Substitutions in a helical minibinder against ribosomal protein bS6

The target is small ribosomal subunit protein bS6 from Desulfobulbaceae: MRNYESVIIVRPSAGSEAELTGVIDKYSGVITAHEGEIGGVDRWGLKKLAYPISKETQGVYLLFRYTTSPDGIKELERLLRIDDRILKFLTVKLTGEEAPFTPSEDEGGNGDEEAAGDEAEGNDNNEDNGEDNA

The starting binder is a 73-residue miniprotein: GLVEEFIRLLRRLSKEEFPPDVREAIKELIRIVRSRRVGNRAYFRRLMRLIAINLKDEKDEEALVELSQRFLQ

This is the structural model for those sequences.
């Protein structure tokens, strides 16, 4: 079992709440089907891309924090590659250190308010996602 | 060292054209790396992920990921 983070950019036309939930459910299911666990999924919102991808200049960003097997990574990336809703993804394997996902302390999605440090500085950017200057 | 190598990459990237949020993330990451203190690790990872996925050059992407991981250790 290894710790991973995947950033996934979804096509804007597939960025409605219902469709994002479908994307999240699909790929969370792939992870858990390979003995993985979801630590959290952060929605970063719609953002401008640094360069056009498949003629899109914007995309909807998701961050998955999870554990899974090496086979789970292979299958996840295989499915992401053929999914027309996905513009780009980047998976980072976390090595030799602590689990990178901290479910509720500073960004665990659920405890955002509790981890005020991020929130006090425009953390989350839920309200400011479309205007995230950083 | 690690910090100097990391700053050198980030400074070079800061000269490229990026959307405002990516540019601000680069500036913020530079500040964190110079301080030699990560602080909020989730925030650090978020900055790094936003920058990395917006890099078209795979060598730059790999370098950023590797340097960031070493910095977090």
């Amino acid at each position: 079992m290894r710790n991973y983070e995947s950033v996934i950019i979804v096509r804007p036309s597939a960025g409605s709440e219902a469709e994002l939930t479908g994307v999240i459910d699909k790929y969370s299911g792939v992870i858990t089907a390979h003995e993985g666990e979801i630590g959290g999924v952060d929605r970063w919102g719609l953002k401008k891309l640094a360069y056009p991808i498949s003629k899109e200049t914007q995309g909807v960003y998701l961050l998955f924090r999870y554990t899974t097997s090496p086979d789970g990574i292979k299958e996840l990336e295989r499915l992401l590659r053929i999914d027309d809703r996905i513009l780009k993804f980047l998976t980072v394997k976390l090595t030799g250190e602590e689990a990178p996902f901290t479910p509720s302390e500073d960004e665990g999605g659920n405890g955002d308010e509790e981890a005020a440090g991020d929130e006090a500085e425009g953390n989350d950017n839920n309200e400011d996602n479309g205007e995230d200057n950083a | 060292g690690l910090v100097e190598e990391f700053i050198r990459l980030l400074r070079r990237l800061s000269k490229e054209e990026f959307p405002p949020d990516v540019r601000e993330a680069i500036k913020e990451l530079i500040r964190i790396v110079r301080s030699r203190r990560v602080g909020n690790r989730a925030y650090f990872r978020r900055l790094m992920r936003l920058i990395a996925i917006n890099l078209k050059d795979e060598k730059d992407e790999e370098a950023l990921v590797e340097l960031s991981q070493r910095f977090l250790q």

The site is a face of the target's β-sheet and its neighboring loops. Binder helix 3 lies across the sheet, with R45 and R49 paired with target E5, and I53 among target V7, I9, Y61, K88, F89 and L90. Binder F18, P19, D21, N54 and K56 meet the target's K47–Y51 stretch, while helix 4 runs beside target L90, V92 and K93.

All structures and binding effects here come from computation, and none has been measured. Each trial is made on, and compared with, the template: the best design up to that point.

Trial 1 makes R45T, which is predicted to be strongly damaging. In helix 3, the arginine lies against target E5 and forms a salt bridge with it. Threonine is short and uncharged, and only grazes target E5 and L94. The binder shifts, bringing its M48 to target V92 and its R49 to target L63, while its V65 leaves V92. The loss suggests that position 45 needs reach and positive charge.

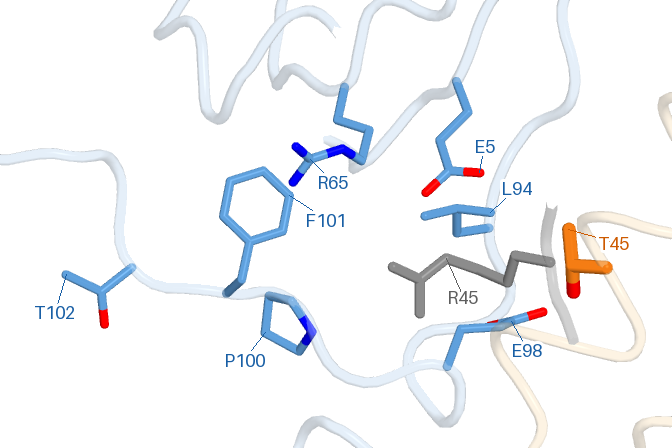
R45T near target E5, L94 and E98, with the old side chain in gray, the new one in orange and target residues in blue. In every panel, a dashed line is a polar contact in that particular model; the text goes by what most predictions agree on, which may be fewer bonds.

Trial 2 combines V22Y/E24D in helix 2, and predicted binding is reduced. Neither original residue touches the target steadily, nor does the new aspartate. The tyrosine rests against target K48 and hydrogen bonds to its backbone and to target Y61, and binder L72 reaches target E98 as the pose moves. These added contacts do not explain the loss. A bulky ring may disturb the fit, or aspartate may weaken the helix, but the effects cannot be separated.

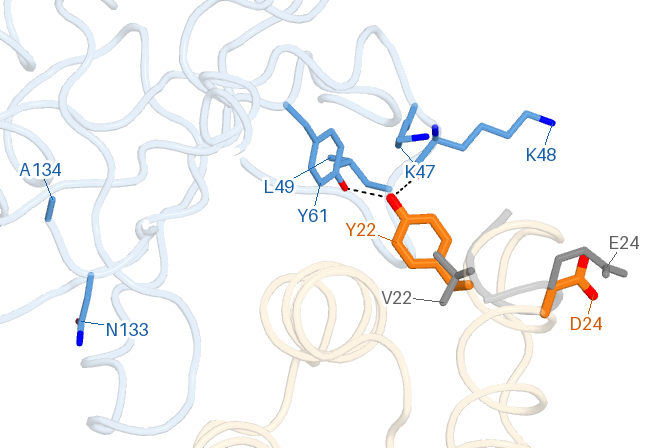
V22Y/E24D with target K47, K48, L49 and Y61.

Trial 3 introduces G1S/F71I, and the variant is predicted to bind more tightly. Position 1 is at the binder's N-terminus and position 71 is in helix 4, and neither has a steady target contact before or after. The pose shifts, so the effect may be indirect, but the contacts offer no explanation and neither substitution can be credited alone. This variant becomes the template.

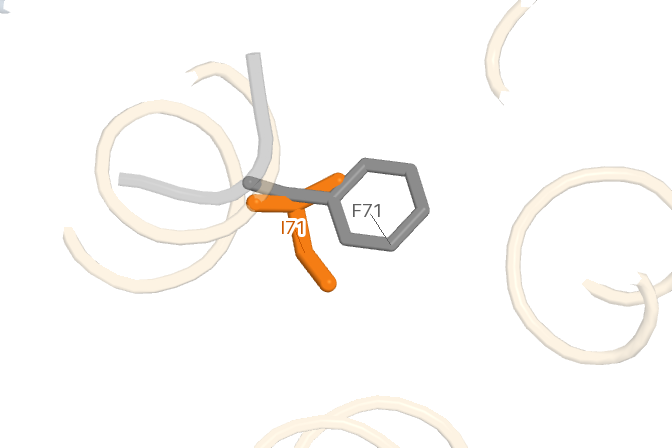
F71I, with no target residue near enough to be drawn.

Trial 4 tests P19W/N54I, a large predicted loss. In the template, the binder's loop residue P19 nestles against target K48, L49 and A50. Binder N54, at the end of helix 3, touches target A50 and hydrogen bonds to its backbone and to target Y61. The variant cannot be placed on the target with confidence, so its contacts are unknown. Tryptophan could crowd the target loop and isoleucine cannot make the amide's hydrogen bonds, so either may be responsible.

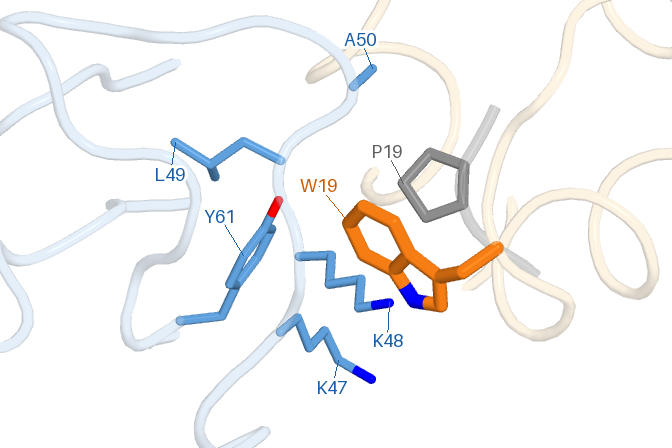
P19W, laid onto the template's pose, beside target K48, L49 and A50.

Trial 5 makes N54F alone, which is computed to be highly unfavorable. Again no reliable binding arrangement emerges. Both replacements at binder position 54 are hydrophobic and larger than asparagine, and neither side chain can hydrogen bond to the backbone of target A50 or to target Y61. The likely reading is that this spot needs a compact polar group.

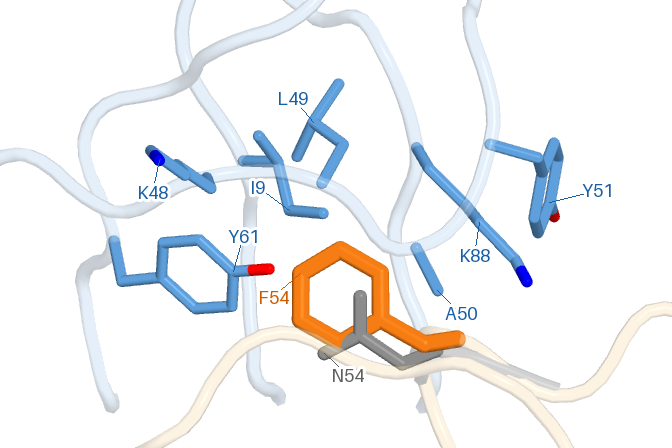
N54F, laid onto the template's pose, among target A50, Y51, Y61 and K88.

Trial 6 pairs D21E/K56T, and the variant is predicted to bind much more weakly. In helix 2, glutamate keeps the aspartate's salt bridge with target K47 and also lies against that lysine. In the loop after helix 3, threonine touches target Y51, as the original lysine does. The binder moves, however, and its L50 loses contact with target W44. That displacement may contribute, but the local contacts explain little of so large a drop, and neither substitution is isolated.

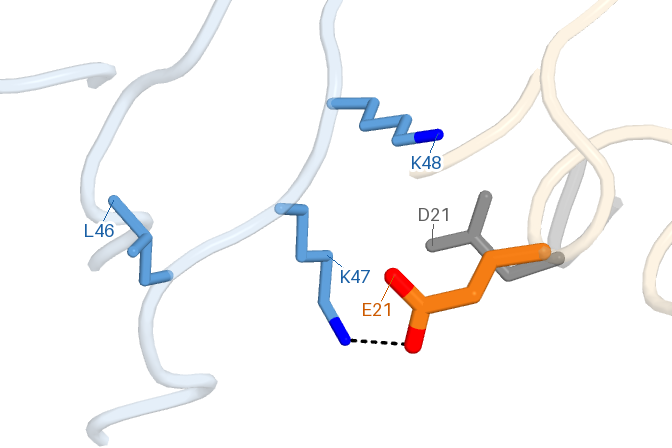
D21E beside target L46, K47 and K48.

Trial 7 makes R49M in helix 3, and predicted binding is improved. The template's arginine touches target E5 and V92 and forms a salt bridge with E5. Methionine gives up the charge but settles against target E5, S6, V7, L63, L90 and V92, a largely hydrophobic patch of the sheet. In the adjusted pose, binder R46 takes up a salt bridge with E5 and touches target L63, binder R41 reaches target E98, and binder V65 leaves target V92. A flexible nonpolar side chain probably suits this patch better, while neighboring arginines keep E5 paired. R49M joins G1S/F71I in the template.

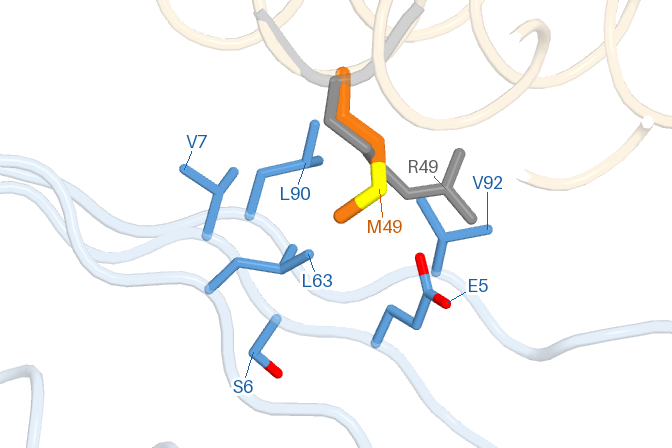
R49M against target E5, S6, V7, L63, L90 and V92, with the previous binder laid onto the new pose.

Trial 8 tries V33L, which is predicted to be tolerated. The pose moves, but this helix 2 position has no steady target contact with either side chain. The template is kept.

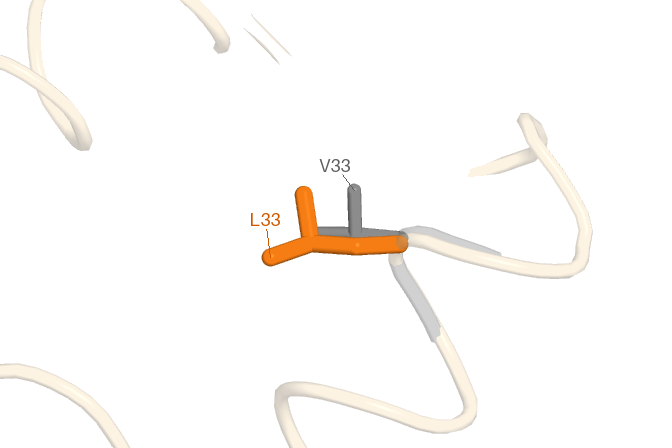
V33L, with the template laid onto the new pose and no target residue near enough to be drawn.

Trial 9 combines R45K/E61L, and predicted binding is sharply reduced. Binder R45 in the template lies against target E5, V92 and L94 and forms salt bridges with E5 and E98. Lysine keeps the E5 bridge and the L94 contact but loses V92 and E98. In helix 4, leucine trades the salt bridge between binder E61 and target K88 for contact with target L90. Binder V65 regains target V92, but binder R46 loses its bridge to E5, and both R46 and M49 leave target L63. Arginine's broad charged group may hold this network together better than lysine can, though the loss at position 61 could matter as much.

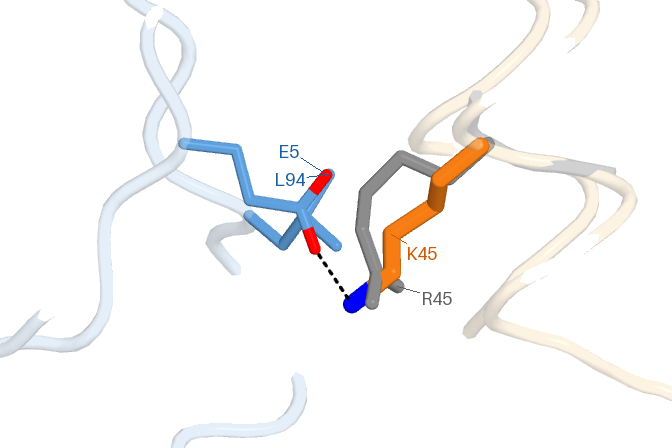
R45K with target E5 and L94, the template laid onto the new pose.

In trial 10, R41F leaves predicted binding unchanged. The helix 3 arginine forms a salt bridge with E98 in a target loop. Phenylalanine still touches E98 without the charge pairing, and binder M48 gains contact with target V92. The bridge appears dispensable, or else the new packing offsets it. The template retains R41.

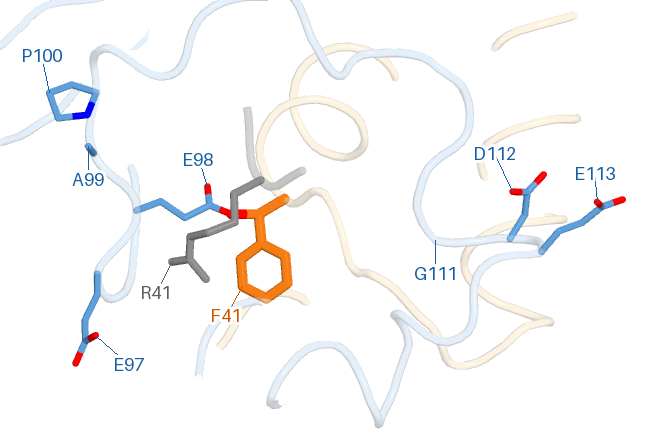
R41F near target E97, E98, A99 and P100.

Trial 11 reverses charges with E4R/R34E, and the result is computed to be neutral. These positions, in helices 1 and 2, make no steady target contact in either form, which probably explains why their charges matter little. The pair is not carried forward.

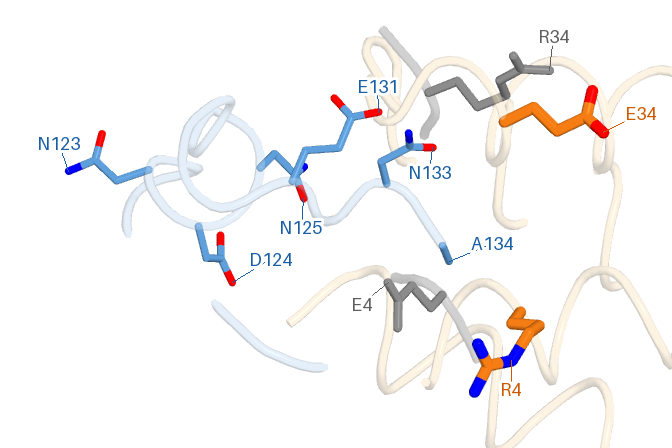
E4R/R34E with target N123, D124, N125 and E131.

Trial 12 makes R36W, with no predicted gain or loss. Neither side chain at this binder loop position holds a contact with the target. As the pose shifts, binder M48 meets target V92 and binder R41 loses its salt bridge with target E98, again suggesting that this bridge is optional. The template stays as it is.

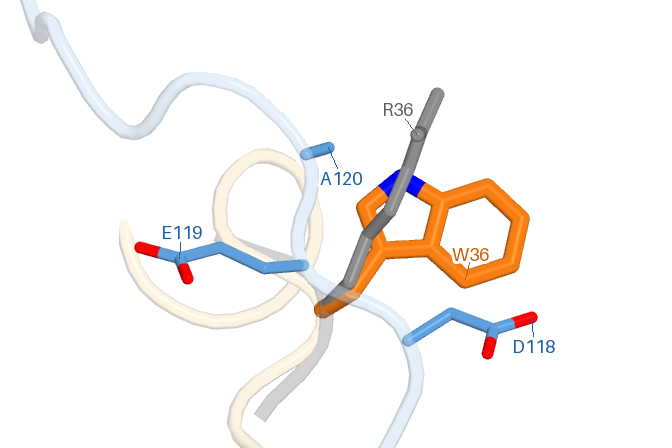
R36W near target D118, E119 and A120, the template laid onto the new pose.

Trial 13 shortens a helix 1 side chain with I7V, and predicted binding is essentially unchanged. Binder position 7 has no steady target contact either way, and the missing methyl group appears to cost little. The template keeps isoleucine.

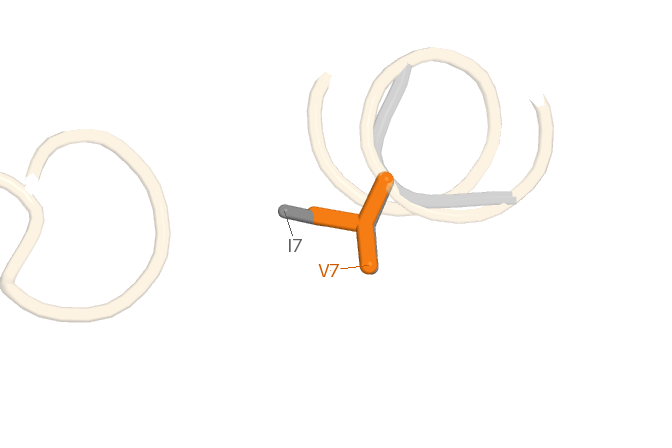
I7V, with the template laid onto the new pose and no target residue near enough to be drawn.

Trial 14 introduces D21S/V38I, which is predicted to be tolerated. Serine loses the salt bridge with target K47 and only brushes that lysine, while binder loop position 38 makes no steady contact before or after. The K47 pairing thus seems nonessential: it is lost here without evident cost, and it survives in the much poorer variant of trial 6. Neither substitution is kept.

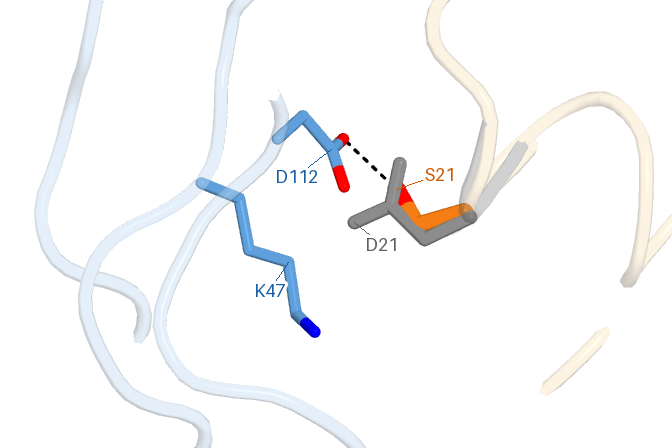
D21S with target K47 and D112, the template laid onto the new pose.

Trial 15 tests R37Y, and the variant is predicted to bind about as tightly as the template. The binder's loop arginine has no steady partner, whereas tyrosine rests on target A116 and hydrogen bonds to the backbone of target A116, G117 and D118. These belong to the acidic C-terminal tail, which is probably flexible, so contacts there may be worth little. The template is unchanged.

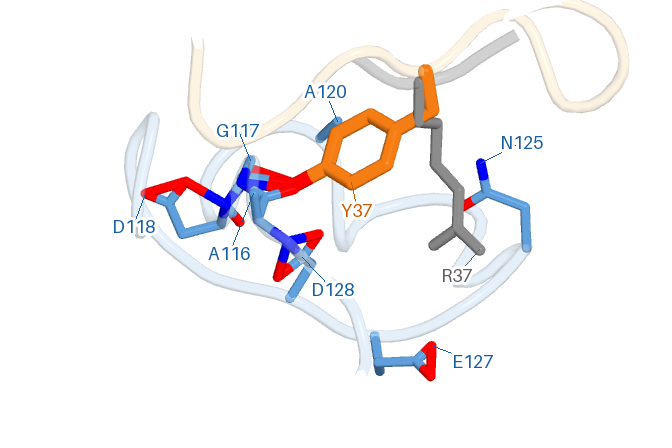
R37Y beside target A116, G117 and D118, the template laid onto the new pose.

Trial 16 makes I32V, which is computed to be neutral. Neither residue at this helix 2 position engages the target steadily, and the template retains isoleucine.

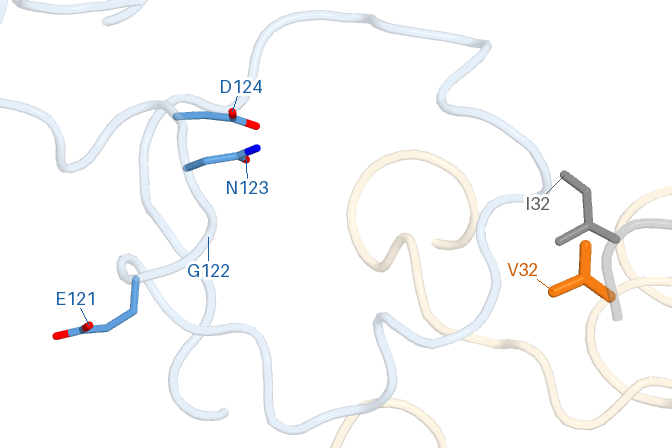
I32V with target E121, G122, N123 and D124.

In trial 17, L50F produces no appreciable change in predicted binding. The helix 3 leucine lies against target W44 and Y61. Phenylalanine keeps both contacts and also reaches target K47. This aromatic surface seems to accept either hydrophobic side chain without rewarding the larger one, and leucine remains.

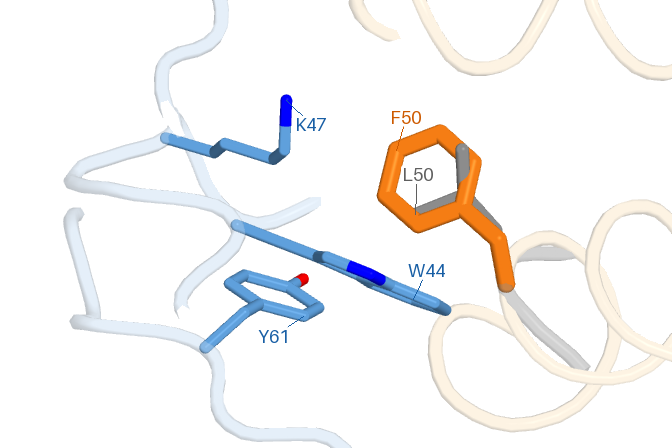
L50F against target W44, K47 and Y61, the template laid onto the new pose.

The best design overall is that of trial 7, carrying G1S/R49M/F71I. It is predicted to bind much more tightly than the starting design, and its interface is modelled with confidence.

Its sequence is: SLVEEFIRLLRRLSKEEFPPDVREAIKELIRIVRSRRVGNRAYFRRLMMLIAINLKDEKDEEALVELSQRILQ

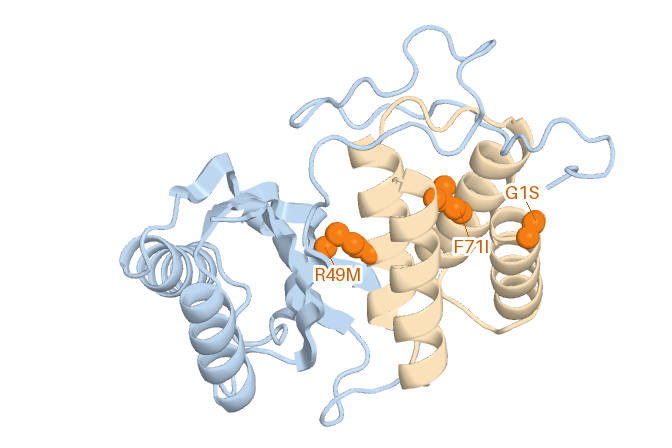
The final complex, with the target in pale blue, the binder in pale orange and side chains that differ from the start as orange spheres.

Against this target, the predictions favor a helix that lays nonpolar side chains on the sheet and has polar anchors at either side. At binder position 49, they prefer methionine to arginine over target V7, L63, L90 and V92. Position 50 takes leucine or phenylalanine against target W44 and Y61. Binder I53, never substituted, covers the patch around target V7, I9 and L90 and makes a backbone hydrogen bond to target K88. On one side, the predictions favor arginine at binder position 45, paired with target E5 and E98 and supported by binder R46 at E5. On the other, they favor asparagine at position 54, hydrogen bonded to the backbone of target A50 and to target Y61.

The predictions argue against a short neutral residue at binder position 45 and a bulky hydrophobic one at 54. Binder P19, V22, E24, K56 and E61 merit caution, as does glutamate at 21, although these changes appear only in losing pairs. The salt bridges from binder D21 and R41 seem optional, and added contact with the target's tail brings no computed benefit. Most changes away from the interface are predicted to be neutral, with G1S/F71I a favorable but unexplained exception.